The target was an SRPBCC domain-containing protein from Xanthocytophaga.

Target sequence: MTQATTVQKSILINAPTAKVWHAITDPAMIKQLFFGTTVESEWKVGGPIVYHGEWEGNSYIDKGTILQLEPEKRFQHTYWSSVSGTTDAPENYATITYEITQEGNQSRLAITQDNVISEKTGDGWQQLLENMKKILETNS

Starting minibinder sequence: DDADELAVLVALLELYGFGQPGQLFLSIQLYKKAKTEDEFAAALRKYNINAEEGRKVWREVKRR

Folding the sequences together gives this model.
């Protein structure tokens, strides 16, 4: 019945690809967009990326390995959450892919996440993309 | 048992679309702090998280 699925959402942002890239890699932007999450990484392919969050004395870790890192084009990493209720084992990791393409004077950002239990996770991504669009277009 | 209730909450949050990175953790914390469905929904709105789906999760967790 419930099967692992893949979600993909995209949005067109009136901003250069460099601004969109900054939004998905800059620690301050990540903290703003991912609900207070801080990122730790040396930003190299094959290396770790760790997202750390705290809220009112409680904390969590989401982590993975960077698989692709092509400036202003593609950022891909594996992903496992400490609050998922699953063990830290390879079969419980997802892959999250960000892809940026130039469309005229605008940028398209697409986000893909596999190994999710509900396609409704895409609704959360859609809202994040809309927030990012709002922030980037307001500050541009 | 807190572990059993947390597991149910997490499963329902993911089923209703709260499984995106960062959002799952925060939604769990907001659920645990809220004393009523309305408090939960208001807290979710404050963080730009879908309050209508949150109400559904609340009702399903409390129904058990």
């Amino acid at each position: 019945m419930t099967q692992a699925t893949t979600v993909q959402k995209s949005i067109l942002i009136n901003a250069p690809t460099a601004k969109v890239w900054h939004a998905i890699t800059d620690p301050a932007m990540i903290k703003q967009l991912f609900f207070g999450t801080t990122v730790e990484s040396e930003w190299k392919v094959g290396g770790p990326i760790v997202y750390h969050g705290e809220w009112e004395g409680n904390s969590y870790i989401d982590k993975g390995t960077i698989l692709q890192l092509e400036p202003e084009k593609r950022f891909q990493h594996t992903y496992w959450s400490s609050v998922s209720g699953t063990t830290d084992a390879p079969e419980n990791y997802a892959t999250i892919t960000y892809e940026i393409t130039q469309e005229g004077n605008q940028s398209r950002l697409a986000i893909t996440q596999d190994n999710v239990i509900s396609e409704k996770t895409g609704d959360g991504w859609q809202q994040l993309l809309e927030n990012m669009k709002k922030i980037l277009e307001t500050n541009s | 048992d807190d572990a059993d209730e947390l597991a149910v909450l997490v499963a329902l949050l993911e089923l209703y679309g709260f499984g995106q990175p960062g959002q799952l953790f925060l939604s769990i914390q907001l659920y645990k702090k809220a004393k009523t469905e309305d408090e939960f929904a208001a807290a979710l709105r404050k963080y730009n998280i879908n309050a209508e789906e949150g109400r559904k999760v609340w009702r399903e967790v409390k129904r058990r």

Every structure and binding effect that follows was predicted by a model, and none should be taken as an experimental finding.

## P21E

We began with P21E, at a binder loop proline that rested against the target's Y79, I96 and W125. With this substitution, the predicted complex was weaker. The glutamate met target F34, Y51 and Y79 but left I96 and W125. Such greasy surroundings probably suited a compact, nonpolar ring better than a charge.

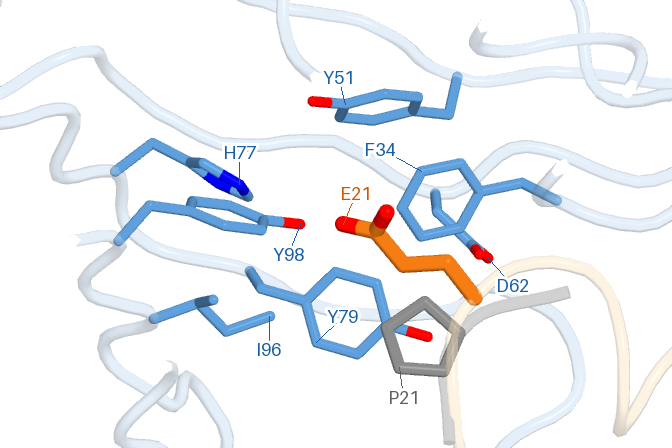
P21E is shown near target Y51, Y79 and I96, with the old side chain gray, the new one orange and target residues blue. In every panel, a dashed line is a polar contact in that particular model; the discussion ignores those that don't recur across predictions.

## G19N

G19N changed a glycine in the same loop that only grazed target Y79 and T121. The binder was now predicted to bind more readily, and we carried this forward. The asparagine lay against T121 and hydrogen-bonded to it, while binder Y16, P21 and L24 picked up target K120, Y51 and S84, respectively. The added polar anchor may have helped seat the whole loop.

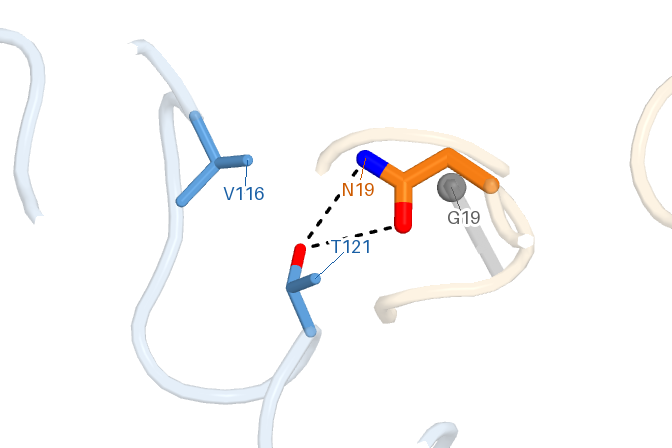
G19N is shown with target V116 and T121.

## F25I

F25I replaced a phenylalanine in the binder's second helix that spanned target E54, W55, N58, S59, Y60 and V83. Relative to the best design so far, predicted affinity fell sharply. Isoleucine reached only G53 and Y60, and binder Q29 lost its hydrogen bond to target N58. A short, branched side chain apparently could not cover this broad surface.

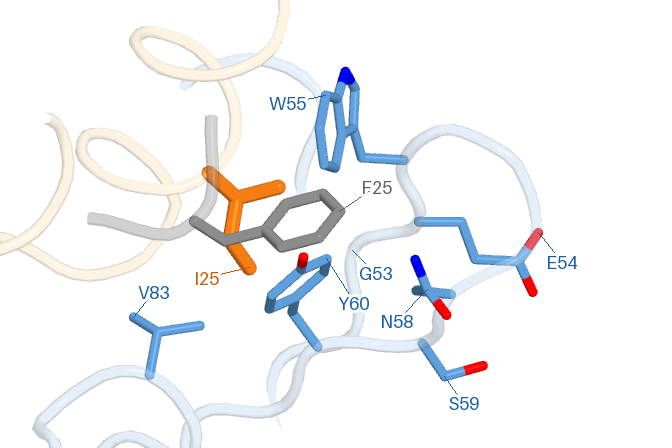
F25I is shown with target W55, N58, Y60 and V83.

## L15S, I28D and K33H

This candidate combined L15S, in the first helix, with I28D and K33H in the second. L15 had hydrogen-bonded through its backbone to target S118, I28 had touched V83, and K33 had formed a salt bridge with E56. The combination was predicted to reduce affinity greatly. Serine kept the backbone bond, but aspartate made no lasting contact, and histidine traded the salt bridge for contact with target W55. Either loss could have mattered.

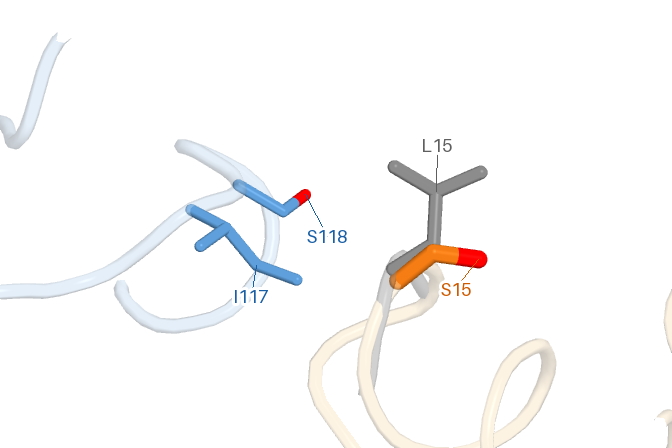
L15S is shown with target I117 and S118.

## Y16M and F25Y

Y16M changed a first-helix residue lying against target K120, and F25Y added a hydroxyl to the ring spanning E54 through V83's side of the interface. With both applied, binding was expected to weaken. Methionine still met K120. Tyrosine hydrogen-bonded to the backbone of target W55, but otherwise retained only W55 and Y60. The new bond perhaps failed to repay the lost coverage, though Y16M could also have contributed.

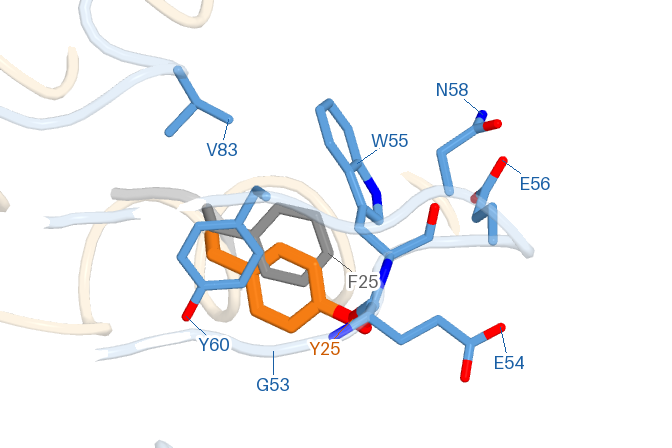
F25Y is shown with target W55, N58 and Y60.

## A11R, L30V and K33Y

Next came A11R, at a first-helix position without a stable target contact, together with L30V and K33Y, at residues that met target W55 and E56, respectively. The computed verdict was strongly destabilizing for binding. The binder could not be placed reliably, so its new contacts were unknown. Shortening the leucine and removing the salt bridge were both plausible causes.

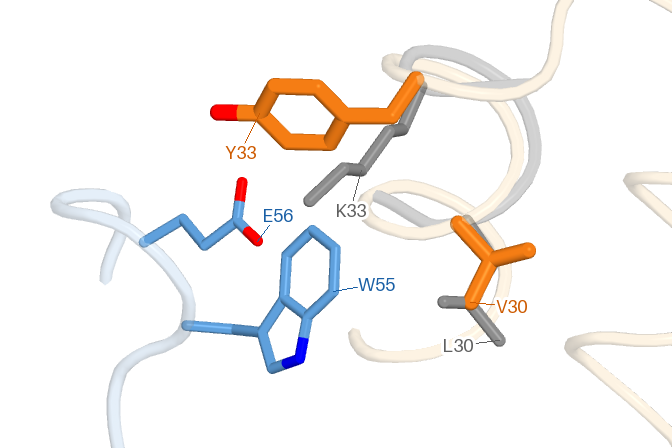
K33Y and L30V are shown near target W55 and E56, with the variant laid onto the earlier design's pose.

## Q20G

Q20G removed a loop side chain that hydrogen-bonded to the backbone of target T121 and lay against G124, W125 and L128. The modelled complex became much weaker. Glycine made just a backbone hydrogen bond to target Y79, and binder P21 and L24 slipped away from I96 and S84. The substitution likely left a hydrophobic space empty and loosened the loop.

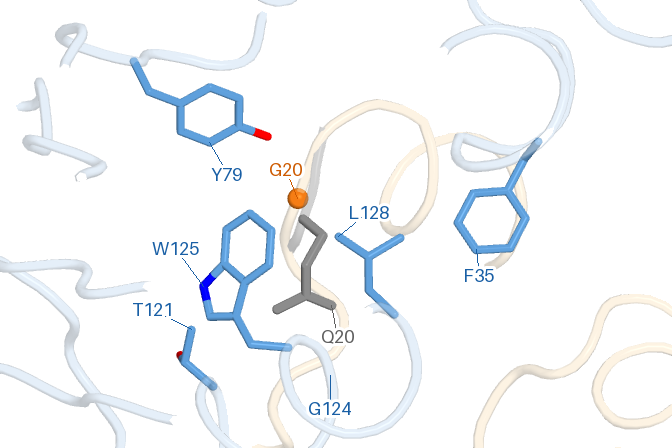
Q20G is shown with target Y79, T121, W125 and L128.

## F25L

F25L put leucine in place of the ring that covered target W55, Y60 and their neighbors. This candidate was predicted to bind far less readily, and no dependable binding arrangement emerged. Taken with the isoleucine result, that suggested hydrophobicity alone was insufficient here, and that the flat shape of phenylalanine mattered.

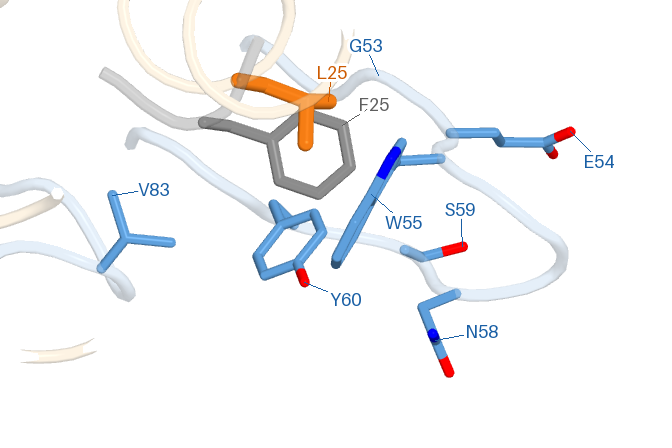
F25L is shown with target W55, N58, Y60 and V83.

## L15E and Q20L

L15E changed the residue whose backbone bonded to target S118, and Q20L the glutamine set among T121, G124, W125 and L128. Predicted affinity rose, making this the best design so far. Glutamate preserved the backbone bond. Leucine gave up the hydrogen bond to T121 but added target F35 to its contacts with G124, W125 and L128. A nonpolar side chain plausibly fitted that patch better, although neither substitution was tested alone.

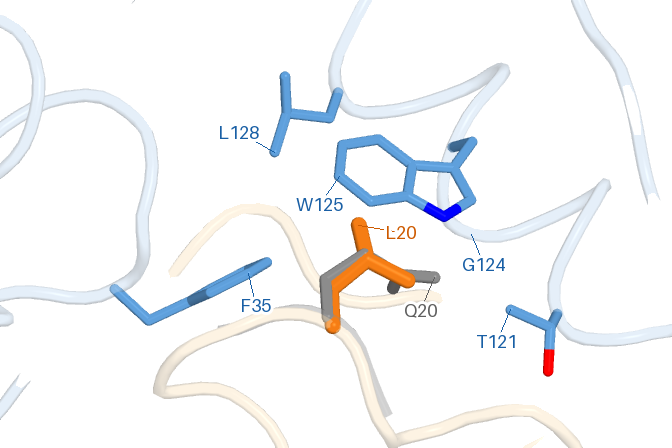
Q20L is shown with target F35, G124, W125 and L128.

## E15K, Q23E and L24N

E15K reversed the charge at the backbone contact with target S118. In the second helix, Q23E changed a neighbor of target F35, and L24N a neighbor of V83 and S84. Together they were predicted to reduce affinity. The contacts with S118, F35 and V83 survived, but asparagine did not reach S84. Placing more polar groups against hydrophobic residues may have been the cost.

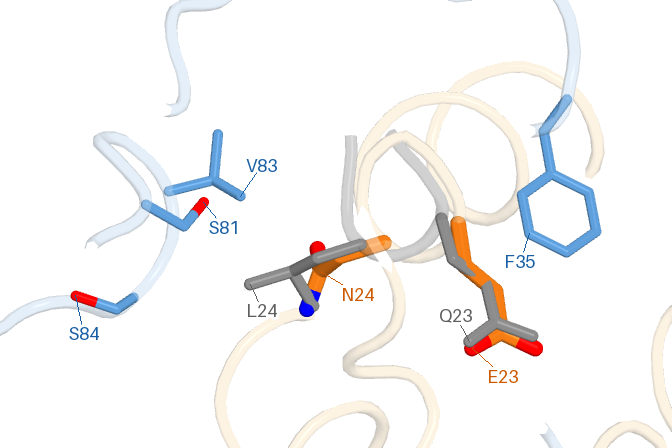
L24N and Q23E are shown with target F35, V83 and S84.

## N19P, G22N and Q29M

This candidate carried N19P, G22N and Q29M. N19 had hydrogen-bonded to target T121, the backbone of loop residue G22 to D62, and Q29 to N58 while also touching W55. Binding was expected to weaken severely, and the model found no convincing placement. Proline could not supply the asparagine's hydrogen bond, and a side chain at position 22 may have crowded or strained the loop.

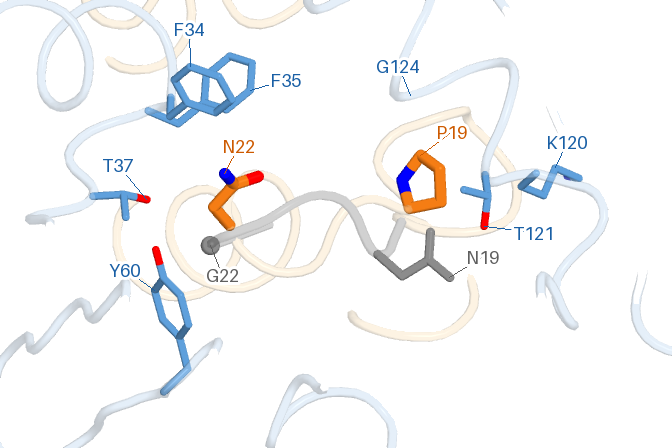
G22N and N19P are shown with target F35, Y60 and T121.

## L26F

L26F enlarged a second-helix residue that touched target F35 and W55. The prediction judged it destabilizing for binding. The ring added contacts with target G36 and Y60, while binder Y16 lost K120. Touching more of the target locally was evidently no guarantee, and the extra bulk perhaps disturbed the fit elsewhere.

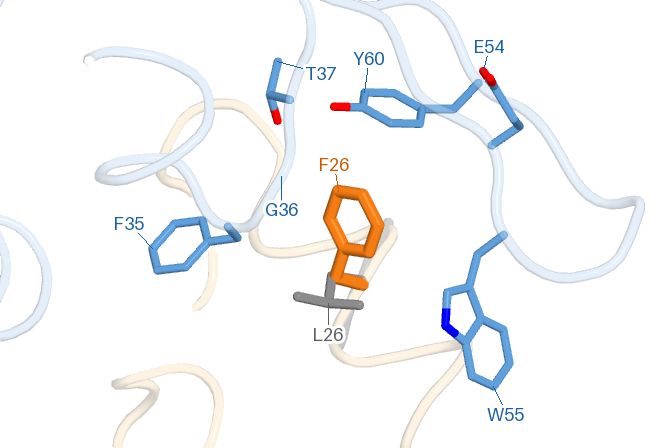
L26F is shown with target F35, G36, W55 and Y60.

## Y16Q, G17L and G22Q

Here Y16Q was joined by G17L and G22Q. Y16 had leaned on target K120, loop residue G17 had brushed K120 and T121, and G22 had made the backbone bond to D62. The predicted complex was far weaker, with no trustworthy geometry. Glycine permits backbone angles that other residues resist, so losing these glycines may have distorted the loop, though Y16Q could not be excluded.

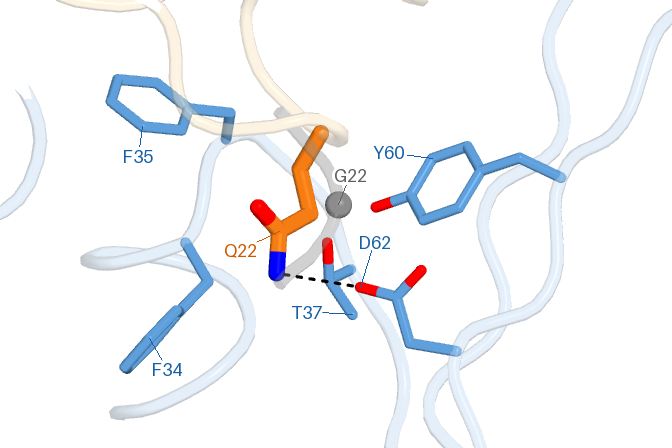
G22Q is shown with target F35, Y60 and D62.

## P21E and F25L

We then saw P21E and F25L together. The proline had nestled among target F34, Y51, Y79, I96 and W125, and the phenylalanine had covered W55, N58, S59, Y60 and V83. The binder was predicted to bind much less readily and could not be positioned with confidence. Each substitution had been unfavorable alone, and together they presumably undermined both hydrophobic anchors.

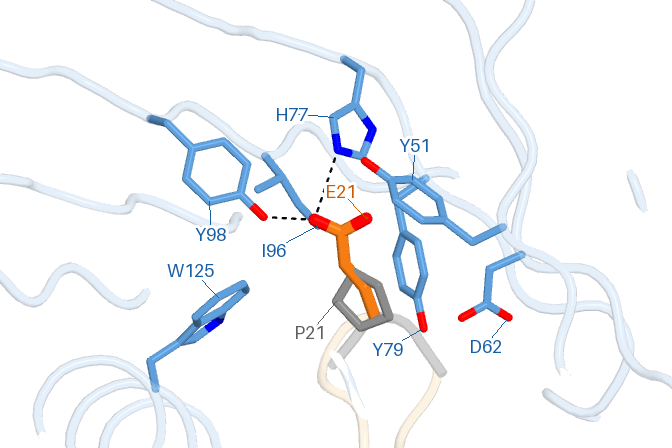
P21E is shown with target Y51, Y79, I96 and W125.

## Y16V, L20Y and Q23T

Y16V, L20Y and Q23T changed, respectively, the binder's contact with target K120, the leucine among F35, G124, W125 and L128, and another contact with F35. Computed affinity dropped steeply. Valine scarcely reached K120, but tyrosine and threonine kept their predecessors' partners. These contacts did not readily explain so large a decline, though tyrosine may have been too bulky or polar.

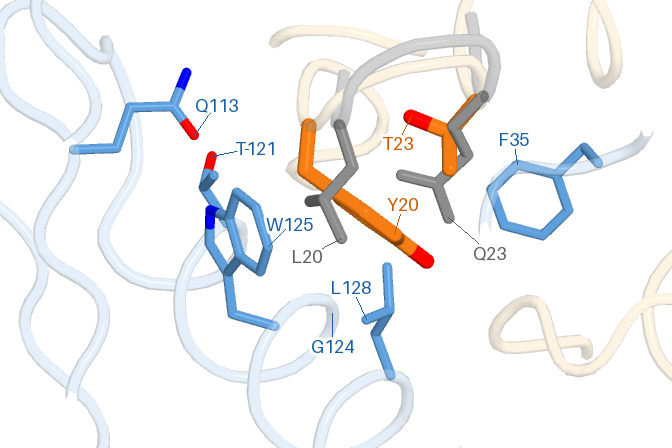
L20Y and Q23T are shown with target F35, W125 and L128.

## L20M and Q29M

L20M changed that same leucine beside target W125, and Q29M the glutamine that touched W55 and hydrogen-bonded to N58. The pair was predicted to leave affinity about the same, and was not kept. M20 retained the leucine's partners and made a backbone bond to target Y79, while M29 stayed against W55 and N58 without the hydrogen bond. Both positions seemed to tolerate methionine, unless a gain had masked a loss.

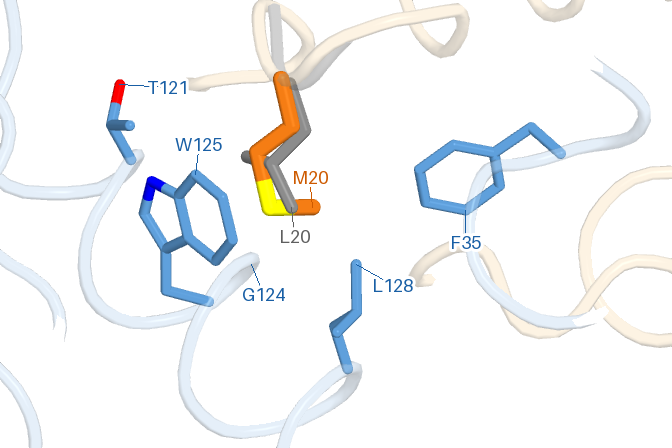
L20M is shown with target F35, G124, W125 and L128.

## E14L, I49M and R63A

E14L changed a first-helix residue touching target S84 and I117, I49M a loop residue touching F35, and R63A a fourth-helix residue with no sustained target contact. Binding was expected to strengthen, and this became the best design so far. Leucine kept only I117, methionine kept F35 and added a backbone hydrogen bond to Q127, and alanine remained unengaged. A nonpolar partner for I117 and the new bond could each have helped, even though binder E53 now sat near the like charge of target D123.

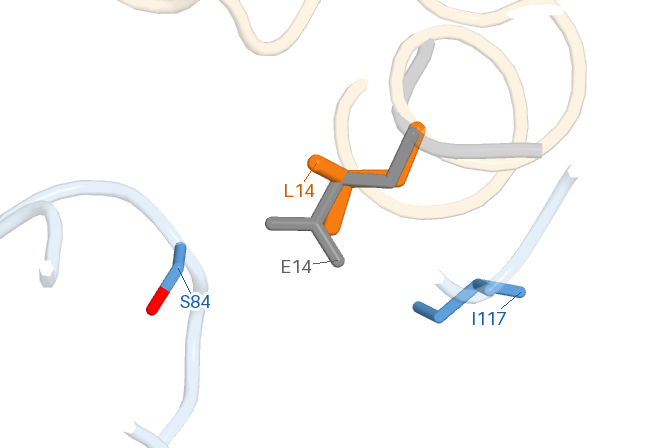
E14L is shown with target S84 and I117.

## K56E

K56E reversed a charge in the binder's fourth helix, where the lysine had no consistent contact with the target. The computed verdict was heavily destabilizing for binding. Glutamate made no lasting contact either, so the contacts offered no explanation. Longer-range electrostatics or an effect on the binder's own fold remained possibilities.

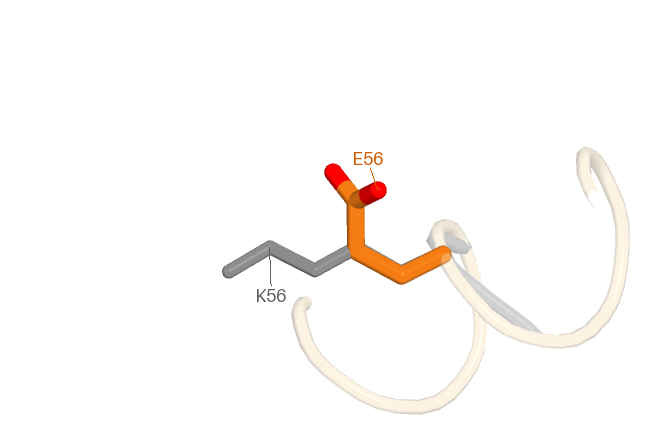
K56E is shown with the old binder laid onto the new pose, and no target residue is close enough to be drawn.

## L26F and Y47R

L26F returned, at the leucine touching target F35 and W55, alongside Y47R, at a third-helix tyrosine touching W55. The modelled complex was weaker, and the binder shifted. F26 met target F35, G36 and G53, while R47 touched F35 and W55 and hydrogen-bonded to the F35 backbone. Meanwhile, binder V10, L14 and E15 lost target S84, I117 and S118. Local gains seemed to come at the first helix's expense.

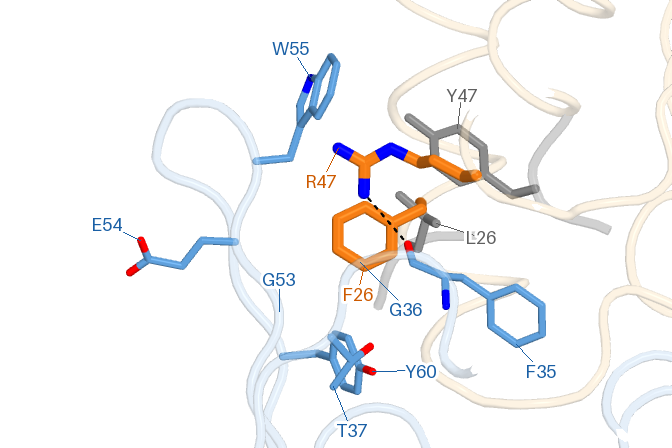
L26F and Y47R are shown with target F35, G36, G53 and W55.

## What the predictions favored

The best design overall carried E14L, L15E, G19N, Q20L, I49M and R63A. It had a confidently modelled interface and was predicted to bind far better than the start.

Final sequence: DDADELAVLVALLLEYGFNLPGQLFLSIQLYKKAKTEDEFAAALRKYNMNAEEGRKVWREVKAR

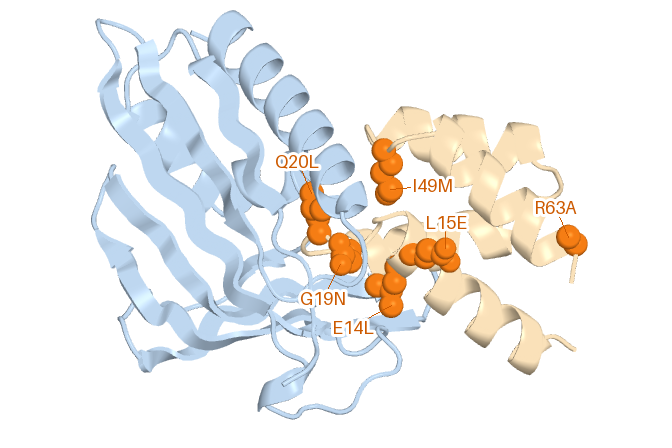
The final complex is shown with the target pale blue, the binder pale orange and the side chains that differ from the start as orange spheres.

The predictions favored an interface built around the binder's central loop and second helix. In the loop, that meant asparagine at 19 to hydrogen-bond with target T121, leucine or possibly methionine at 20 against F35, W125 and L128, and proline at 21 among the target's aromatic rings. Glycines at 17 and 22 seemed worth keeping, although they were only replaced in combinations.

In the helix, phenylalanine at 25, across target W55 and Y60, was preferred to every alternative tried, and leucine at 26 was preferred to phenylalanine. Less directly, the results supported nonpolar residues at 24 and 28 against target V83, lysine at 33 opposite E56, leucine at 14 beside I117, and methionine at 49 beside F35.

The predictions argued against emptying position 20, putting glutamate at 21, adding bulk at 26 and reversing the charge of binder K56, even though that residue made no stable contact with the target.